Researcher: The target is a YlbF family regulator from Gemmatimonadota: MQHWNDSSSPMCKWAMNTRGLNSPSQKEMYEMAGIFDMAKDLGNALARTDEYQNLKRASDAAEEDRDLVDLKNRIQSIESELQASLQSGQEPSEELKSSYAKTAEELQAMPAFQRVIAAQTNFEKIMYKVNETVAKGIEEGAQSRIIIAS

The starting design is a 91-residue minibinder: SSEMTFKDLMKAIRKIVESAYRMTGDAAFKEILDQMDEVMDDEDSTDEDYKDALEDILDQLEDAVKDLSEPARKLFRQKIKFQLIKFAINN

Computed backbone of the complex, before any changes:
């Protein structure tokens, strides 16, 4: 397939992990120290939510679940073989495709995996509300631009 | 004869981008979601239209992920990679 053989294509870059220039985002200390102190306080409060604590517990349990870890390792190994076949332009064998599908299905059926997904979804709902609230705060701050500062 | 269409792939990638938007509030991800929705809401969109849009979206995502923390960027890349490999083996 042409989009799998073209190392410059976006689909190939993402599938083969050959992304363009991989520059990390800059982490700079901006001069508004008060804003960053409030952001840290927000982070501390988020860490105390049930949603975050559930996500941490589910994630820690998943890392200790040997069956789940073994399935993740198996699927990564199969992905490497699939990746090599796709890079060479050859069709992967039906056995390899079937093994990938079966292993992915087993992974998705694992209770420890499902608990991580559910906990992550719940924490994302909190983060969405946080980001929405910050956006509303920015709008209100812009509208209440001080007519007087005294 | 079972295949995964480019529309199916866009739906799967949309979930990943939506999660990143929910976690970050980053306008770059919101703009990409709007672009996906424009193609998906157009009843006349062809499979080639979805393919072309996905290529453009993946290019945009290379820039957008630079604003993620390193752990979040790695996870995002793994999720995208999984969907692209899944698509390739079903076609």
């Amino acid at each position: 397939m042409q989009h799998w053989n073209d190392s410059s294509s976006p689909m190939c870059k993402w599938a083969m992990n050959t992304r363009g220039l991989n520059s990390p985002s800059q982490k700079e200390m901006y001069e508004m120290a008060g804003i960053f102190d409030m952001a840290k306080d927000l982070g501390n409060a988020l860490a105390r939510t049930d949603e975050y604590q559930n996500l941490k517990r589910a994630s820690d349990a998943a890392e200790e679940d040997r069956d789940l870890v073994d399935l993740k390792n198996r699927i990564q190994s199969i992905e490497s073989e699939l990746q090599a076949s796709l890079q060479s332009g050859q069709e992967p064998s039906e056995e390899l495709k079937s093994s990938y599908a079966k292993t992915a299905e087993e992974l998705q059926a694992m209770p420890a995996f499902q608990r991580v997904i559910a906990a992550q979804t719940n924490f994302e709902k909190i983060m969405y509300k946080v980001n929405e609230t910050v956006a509303k705060g920015i709008e209100e701050g812009a509208q209440s631009r001080i007519i007087i500062a005294s | 004869s079972s295949e995964m269409t480019f529309k199916d792939l866009m739906k799967a990638i949309r979930k990943i981008v939506e999660s990143a938007y929910r976690m970050t509030g980053d306008a770059a991800f919101k703009e990409i979601l709007d672009q996906m929705d424009e193609v998906m809401d157009d009843e006349d969109s062809t499979d080639e239209d979805y393919k072309d849009a996905l290529e453009d979206i993946l290019d945009q995502l290379e820039d957008a992920v630079k604003d993620l923390s390193e752990p979040a960027r790695k996870l995002f890349r793994q999720k995208i990679k999984f969907q692209l490999i899944k698509f390739a083996i079903n076609n």

Where do they meet?

Modeller: Binder helix 1 lies against the target's helical stretch from Phe123 to Asn131. Binder helix 4 meets target Glu79, Leu82, Tyr100 and their neighbours, while helices 3 and 4 both reach the region around target Trp14. All structures and binding effects here are computed and would need experiments to confirm them.

Researcher: Binder Ile89, in helix 4, rests against target Leu82, Lys97 and Tyr100. If the design acquires I89A, which way would binding move?

Modeller: Sharply downward, the prediction says. The mutant has no reliable placement on the target. Alanine is probably too small to cover that largely hydrophobic patch.

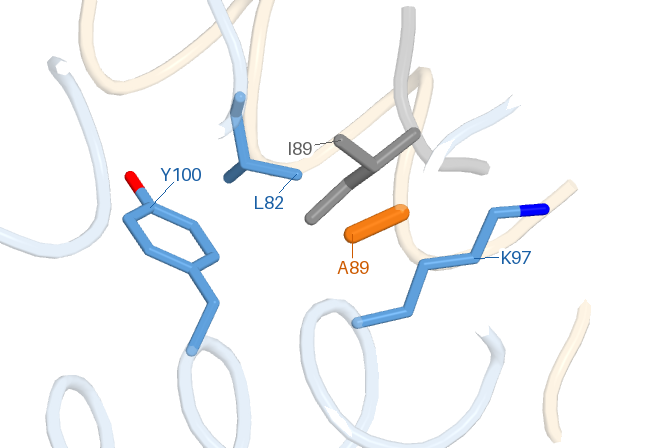
I89A beside target Leu82, Lys97 and Tyr100, with the old side chain gray, the new one orange and target residues blue. Only one of the repeated predictions is pictured each time, with dashes for its possible hydrogen bonds; some don't hold up in repeat predictions, and the text doesn't count them.

Researcher: Binder Ile80, also in helix 4, touches target Trp14. What happens to affinity with I80V?

Modeller: Predicted affinity holds steady. The shorter valine loses that contact, suggesting it contributes little. With no gain, Ile80 stays.

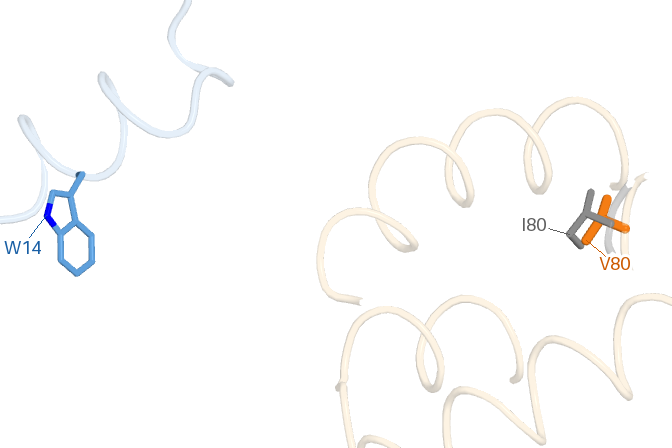
I80V beside target Trp14.

Researcher: Binder Glu55, in helix 3, lies against target Pro10. Should I expect E55R to leave binding intact, or change it?

Modeller: Expect a change for the worse. Arginine makes no lasting target contact, and the binder repositions. The lost packing or the reversed charge could be responsible.

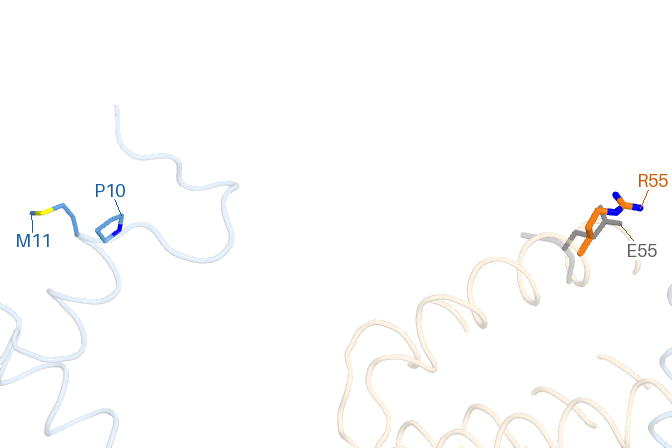
E55R near target Pro10 and Met11.

Researcher: Binder Arg22, in helix 1, leans on target Tyr128 and has backbone hydrogen bonds with it and Asn131. Does R22K reduce affinity?

Modeller: No, modelled affinity seems steady. Lysine keeps those interactions and also touches target Glu124 as the binder moves. Another long, positive side chain apparently serves equally well, and Arg22 is retained.

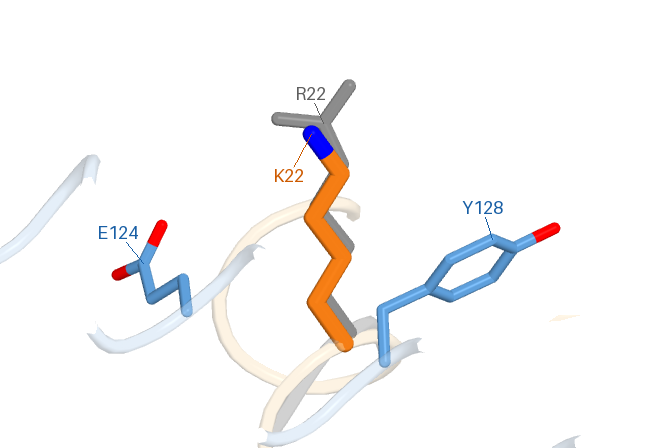
R22K beside target Glu124 and Tyr128.

Researcher: Binder Phe87, in helix 4, has no consistent target contact. Which direction would binding move with F87W?

Modeller: Probably nowhere; the prediction stays flat. The binder sits differently, but tryptophan finds no stable partner either, so the larger ring seems to add nothing and is not kept.

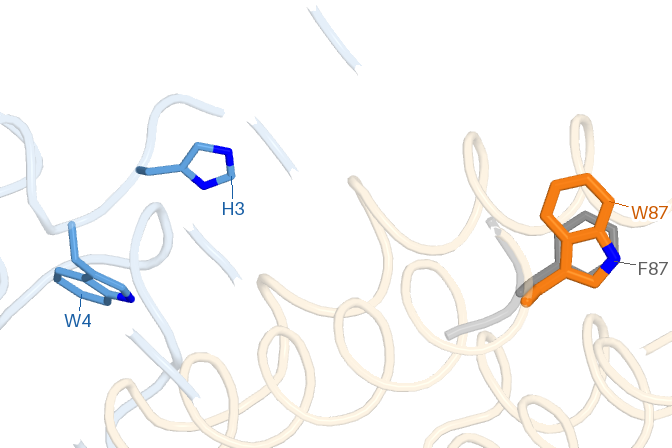
F87W near target His3 and Trp4.

Researcher: Binder Met23, in helix 1, nestles against target Phe123, Glu124 and Met127, with a backbone hydrogen bond to Asn131. What happens to affinity when M23K is introduced?

Modeller: Computed affinity falls steeply, and no convincing bound arrangement emerges. Lysine has a similar reach, but burying its charge beside phenylalanine and methionine is probably costly.

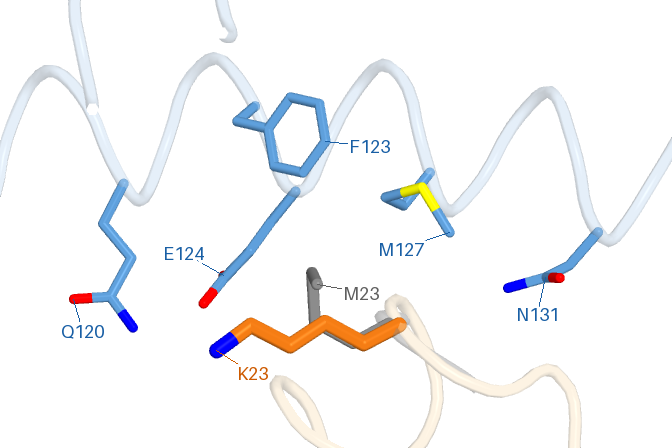
M23K overlaid on the earlier design's pose, with target Gln120, Phe123, Glu124, Met127 and Asn131.

Researcher: Would M23T, an uncharged replacement against that same patch, leave binding intact?

Modeller: It is predicted to change it greatly for the worse, again leaving the binder's placement uncertain. Short, branched threonine probably cannot span the surface that methionine covers.

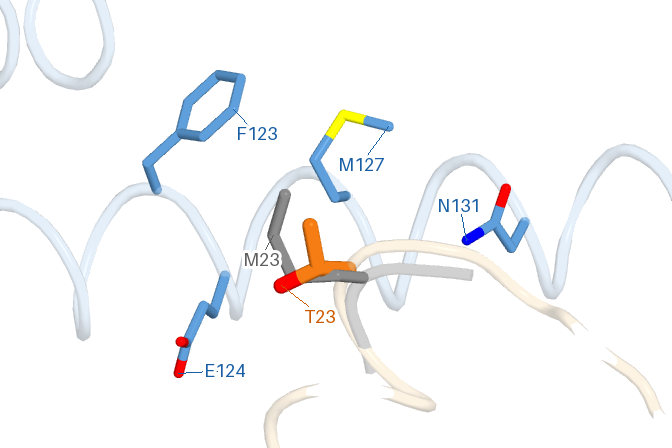
M23T with target Phe123, Glu124, Met127 and Asn131.

Researcher: Binder Lys51, in helix 3, only grazes target His3. Does K51S reduce affinity?

Modeller: No, predicted affinity increases, and this mutant becomes the working design. Serine has no persistent target contact, but the binder resettles and its Lys81, in helix 4, gains a salt bridge to target Glu79. The benefit may come indirectly through that charge pair.

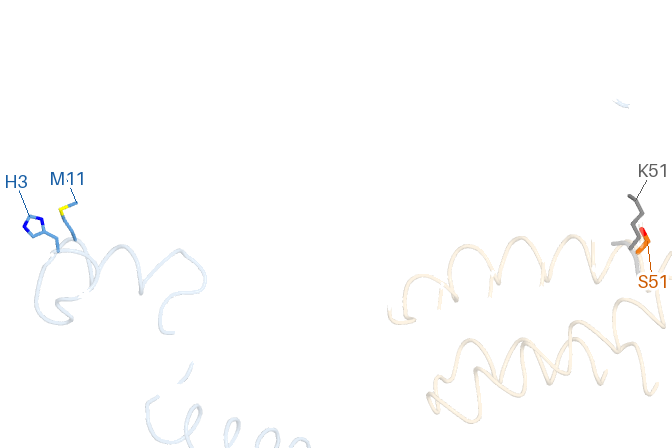
K51S near target His3 and Met11.

Researcher: Binder Arg22 still contacts target Tyr128 and Asn131. If the working design acquires R22I, where would binding go?

Modeller: Far downward, in the prediction. Isoleucine still touches Tyr128 and keeps the bond to Asn131, but the backbone-to-backbone hydrogen bond with Tyr128 disappears. Helix 4 gains some contacts and loses others, including binder Phe82 with target Tyr100 and binder Ile85 with target Leu82. Since lysine is tolerated, branching near the backbone or the missing charge may be the trouble.

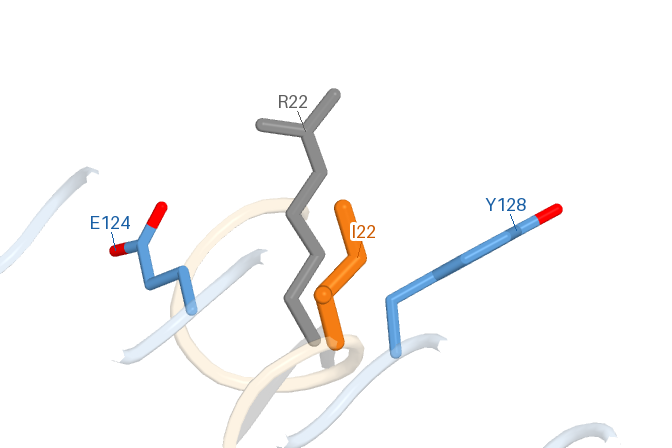
R22I beside target Glu124 and Tyr128.

Researcher: Back at binder Met23, against target Phe123, Glu124 and Met127, should I expect M23L to alter binding?

Modeller: Yes, modelled binding worsens, though the drop is smaller than with lysine or threonine. Leucine keeps the same partners, but the binder moves and its Ile85 leaves target Leu82. Hydrophobicity alone seems insufficient; methionine's flexible, unbranched shape probably matters too.

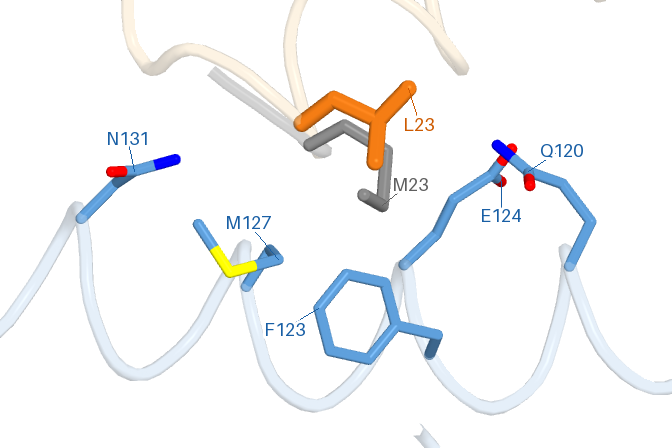
M23L with the old binder overlaid on the new pose, showing target Gln120, Phe123, Glu124, Met127 and Asn131.

Researcher: Binder Ser19, in helix 1, hydrogen-bonds to target Glu124. Does S19F reduce affinity?

Modeller: Yes, predicted affinity drops a long way, with no dependable model of the complex. Phenylalanine lacks serine's hydroxyl and probably crowds a close polar contact.

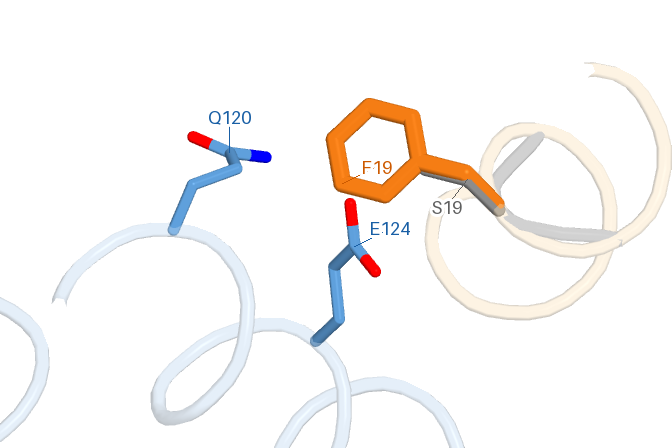
S19F overlaid on the earlier design's pose, with target Gln120 and Glu124.

Researcher: Binder Ile89 sits against target Leu82, Lys97 and Tyr100. Which way would I89W move binding?

Modeller: Steeply downward, by the computed estimate. The mutant finds no well-defined position, which suggests tryptophan's rigid rings are too bulky for this spot.

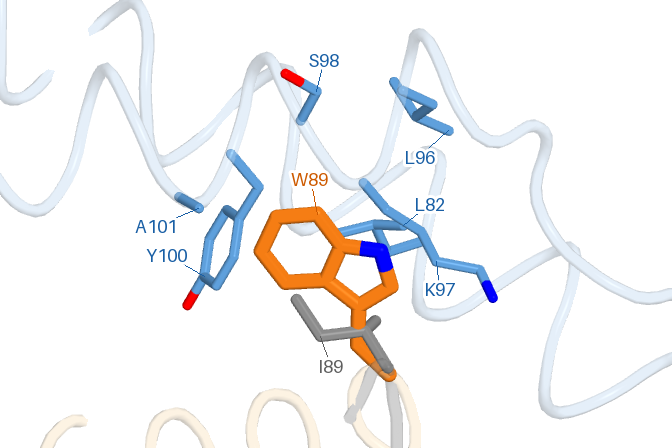
I89W overlaid on the earlier design's pose, with target Leu82, Leu96, Lys97, Ser98, Tyr100 and Ala101.

Researcher: One helical turn away, binder Ile85 touches target Glu79, Leu82, Gln83 and Tyr100. What happens to affinity with I85Y?

Modeller: Predicted affinity rises, so I85Y joins K51S in the working design. Tyrosine keeps those partners except Gln83. As the binder reseats, its Met23 reaches target Gln120 and its Leu75 meets target Phe113 and Ile117, although its Phe82 leaves target Tyr100. A ring with a polar tip may suit this mixed surface, and the added packing elsewhere may also help.

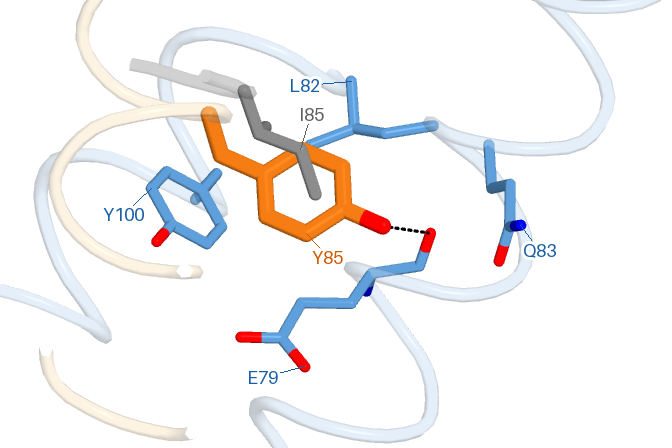
I85Y with target Glu79, Leu82, Gln83 and Tyr100.

Researcher: Binder Ile89 now contacts target Leu82, Lys97 and Ala101. In this setting, should I expect I89A to leave binding intact, or change it?

Modeller: Expect a large change for the worse. Alanine touches only Lys97, and the binder moves, losing the recent contacts with target Gln120, Phe113 and Ile117. Isoleucine seems to hold the wider interface in place.

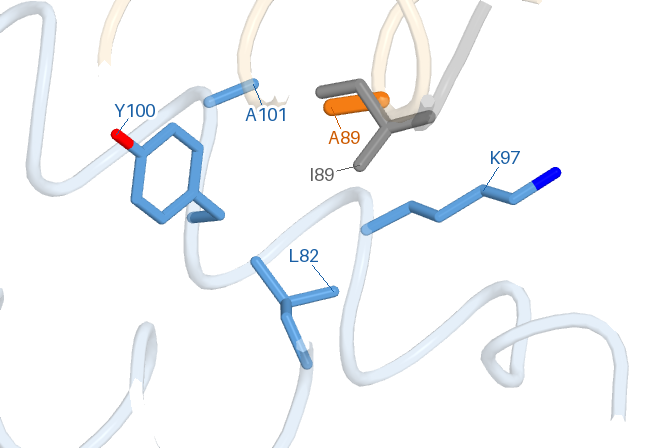
I89A with target Leu82, Lys97, Tyr100 and Ala101.

Researcher: Binder Tyr85 lies against target Glu79, Leu82 and Tyr100. Does Y85S reduce affinity?

Modeller: Yes, computed affinity decreases sharply, and the mutant cannot be placed with confidence. Serine offers a hydroxyl without the bulk of tyrosine or isoleucine, so filling this space is probably what counts.

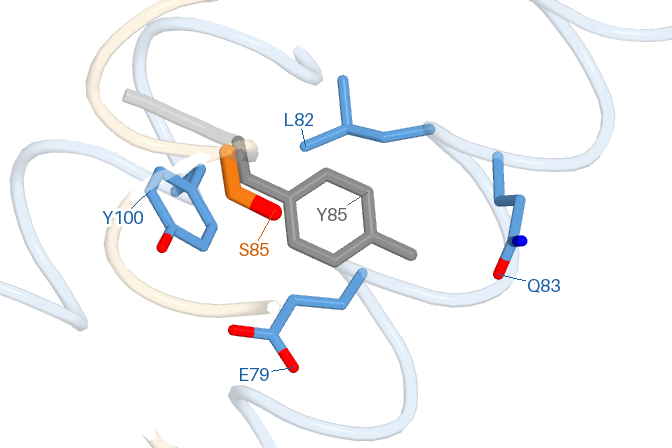
Y85S with target Glu79, Leu82, Gln83 and Tyr100.

Researcher: Which design comes out best overall?

Modeller: The one carrying the mutations K51S and I85Y, with a confidently modelled interface and far better predicted binding than the start: SSEMTFKDLMKAIRKIVESAYRMTGDAAFKEILDQMDEVMDDEDSTDEDYSDALEDILDQLEDAVKDLSEPARKLFRQKIKFQLYKFAINN

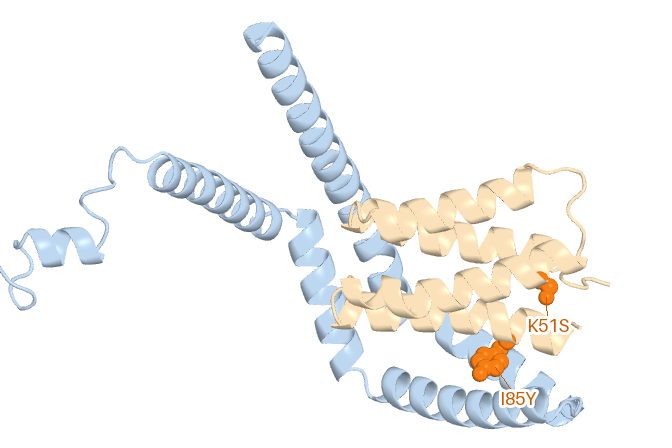
The whole final complex, with the target pale blue, the binder pale orange and the side chains changed by K51S and I85Y as orange spheres.

Researcher: What does this target want from a binder?

Modeller: The predictions favor close packing by binder helices 1 and 4. On helix 1, they favor a small hydrogen-bonding residue at 19 facing target Glu124, arginine or lysine at 22 against target Tyr128, and methionine at 23 against target Phe123 and Met127.

On helix 4, they favor tyrosine at 85 and a medium-sized hydrophobic residue, isoleucine, at 89, both touching target Leu82. Binder Leu75 and Phe82 add hydrophobic packing around target Phe113, and binder Lys81 pairs with target Glu79, though no mutant tests those positions. On helix 3, serine at 51 is favored, apparently indirectly; the starting contacts around target Trp14 are absent from the final interface.

The predictions argue against a bulky ring at 19 or 89, a small side chain at 85 or 89, isoleucine at 22, positive charge or branching at 23, and arginine at 55.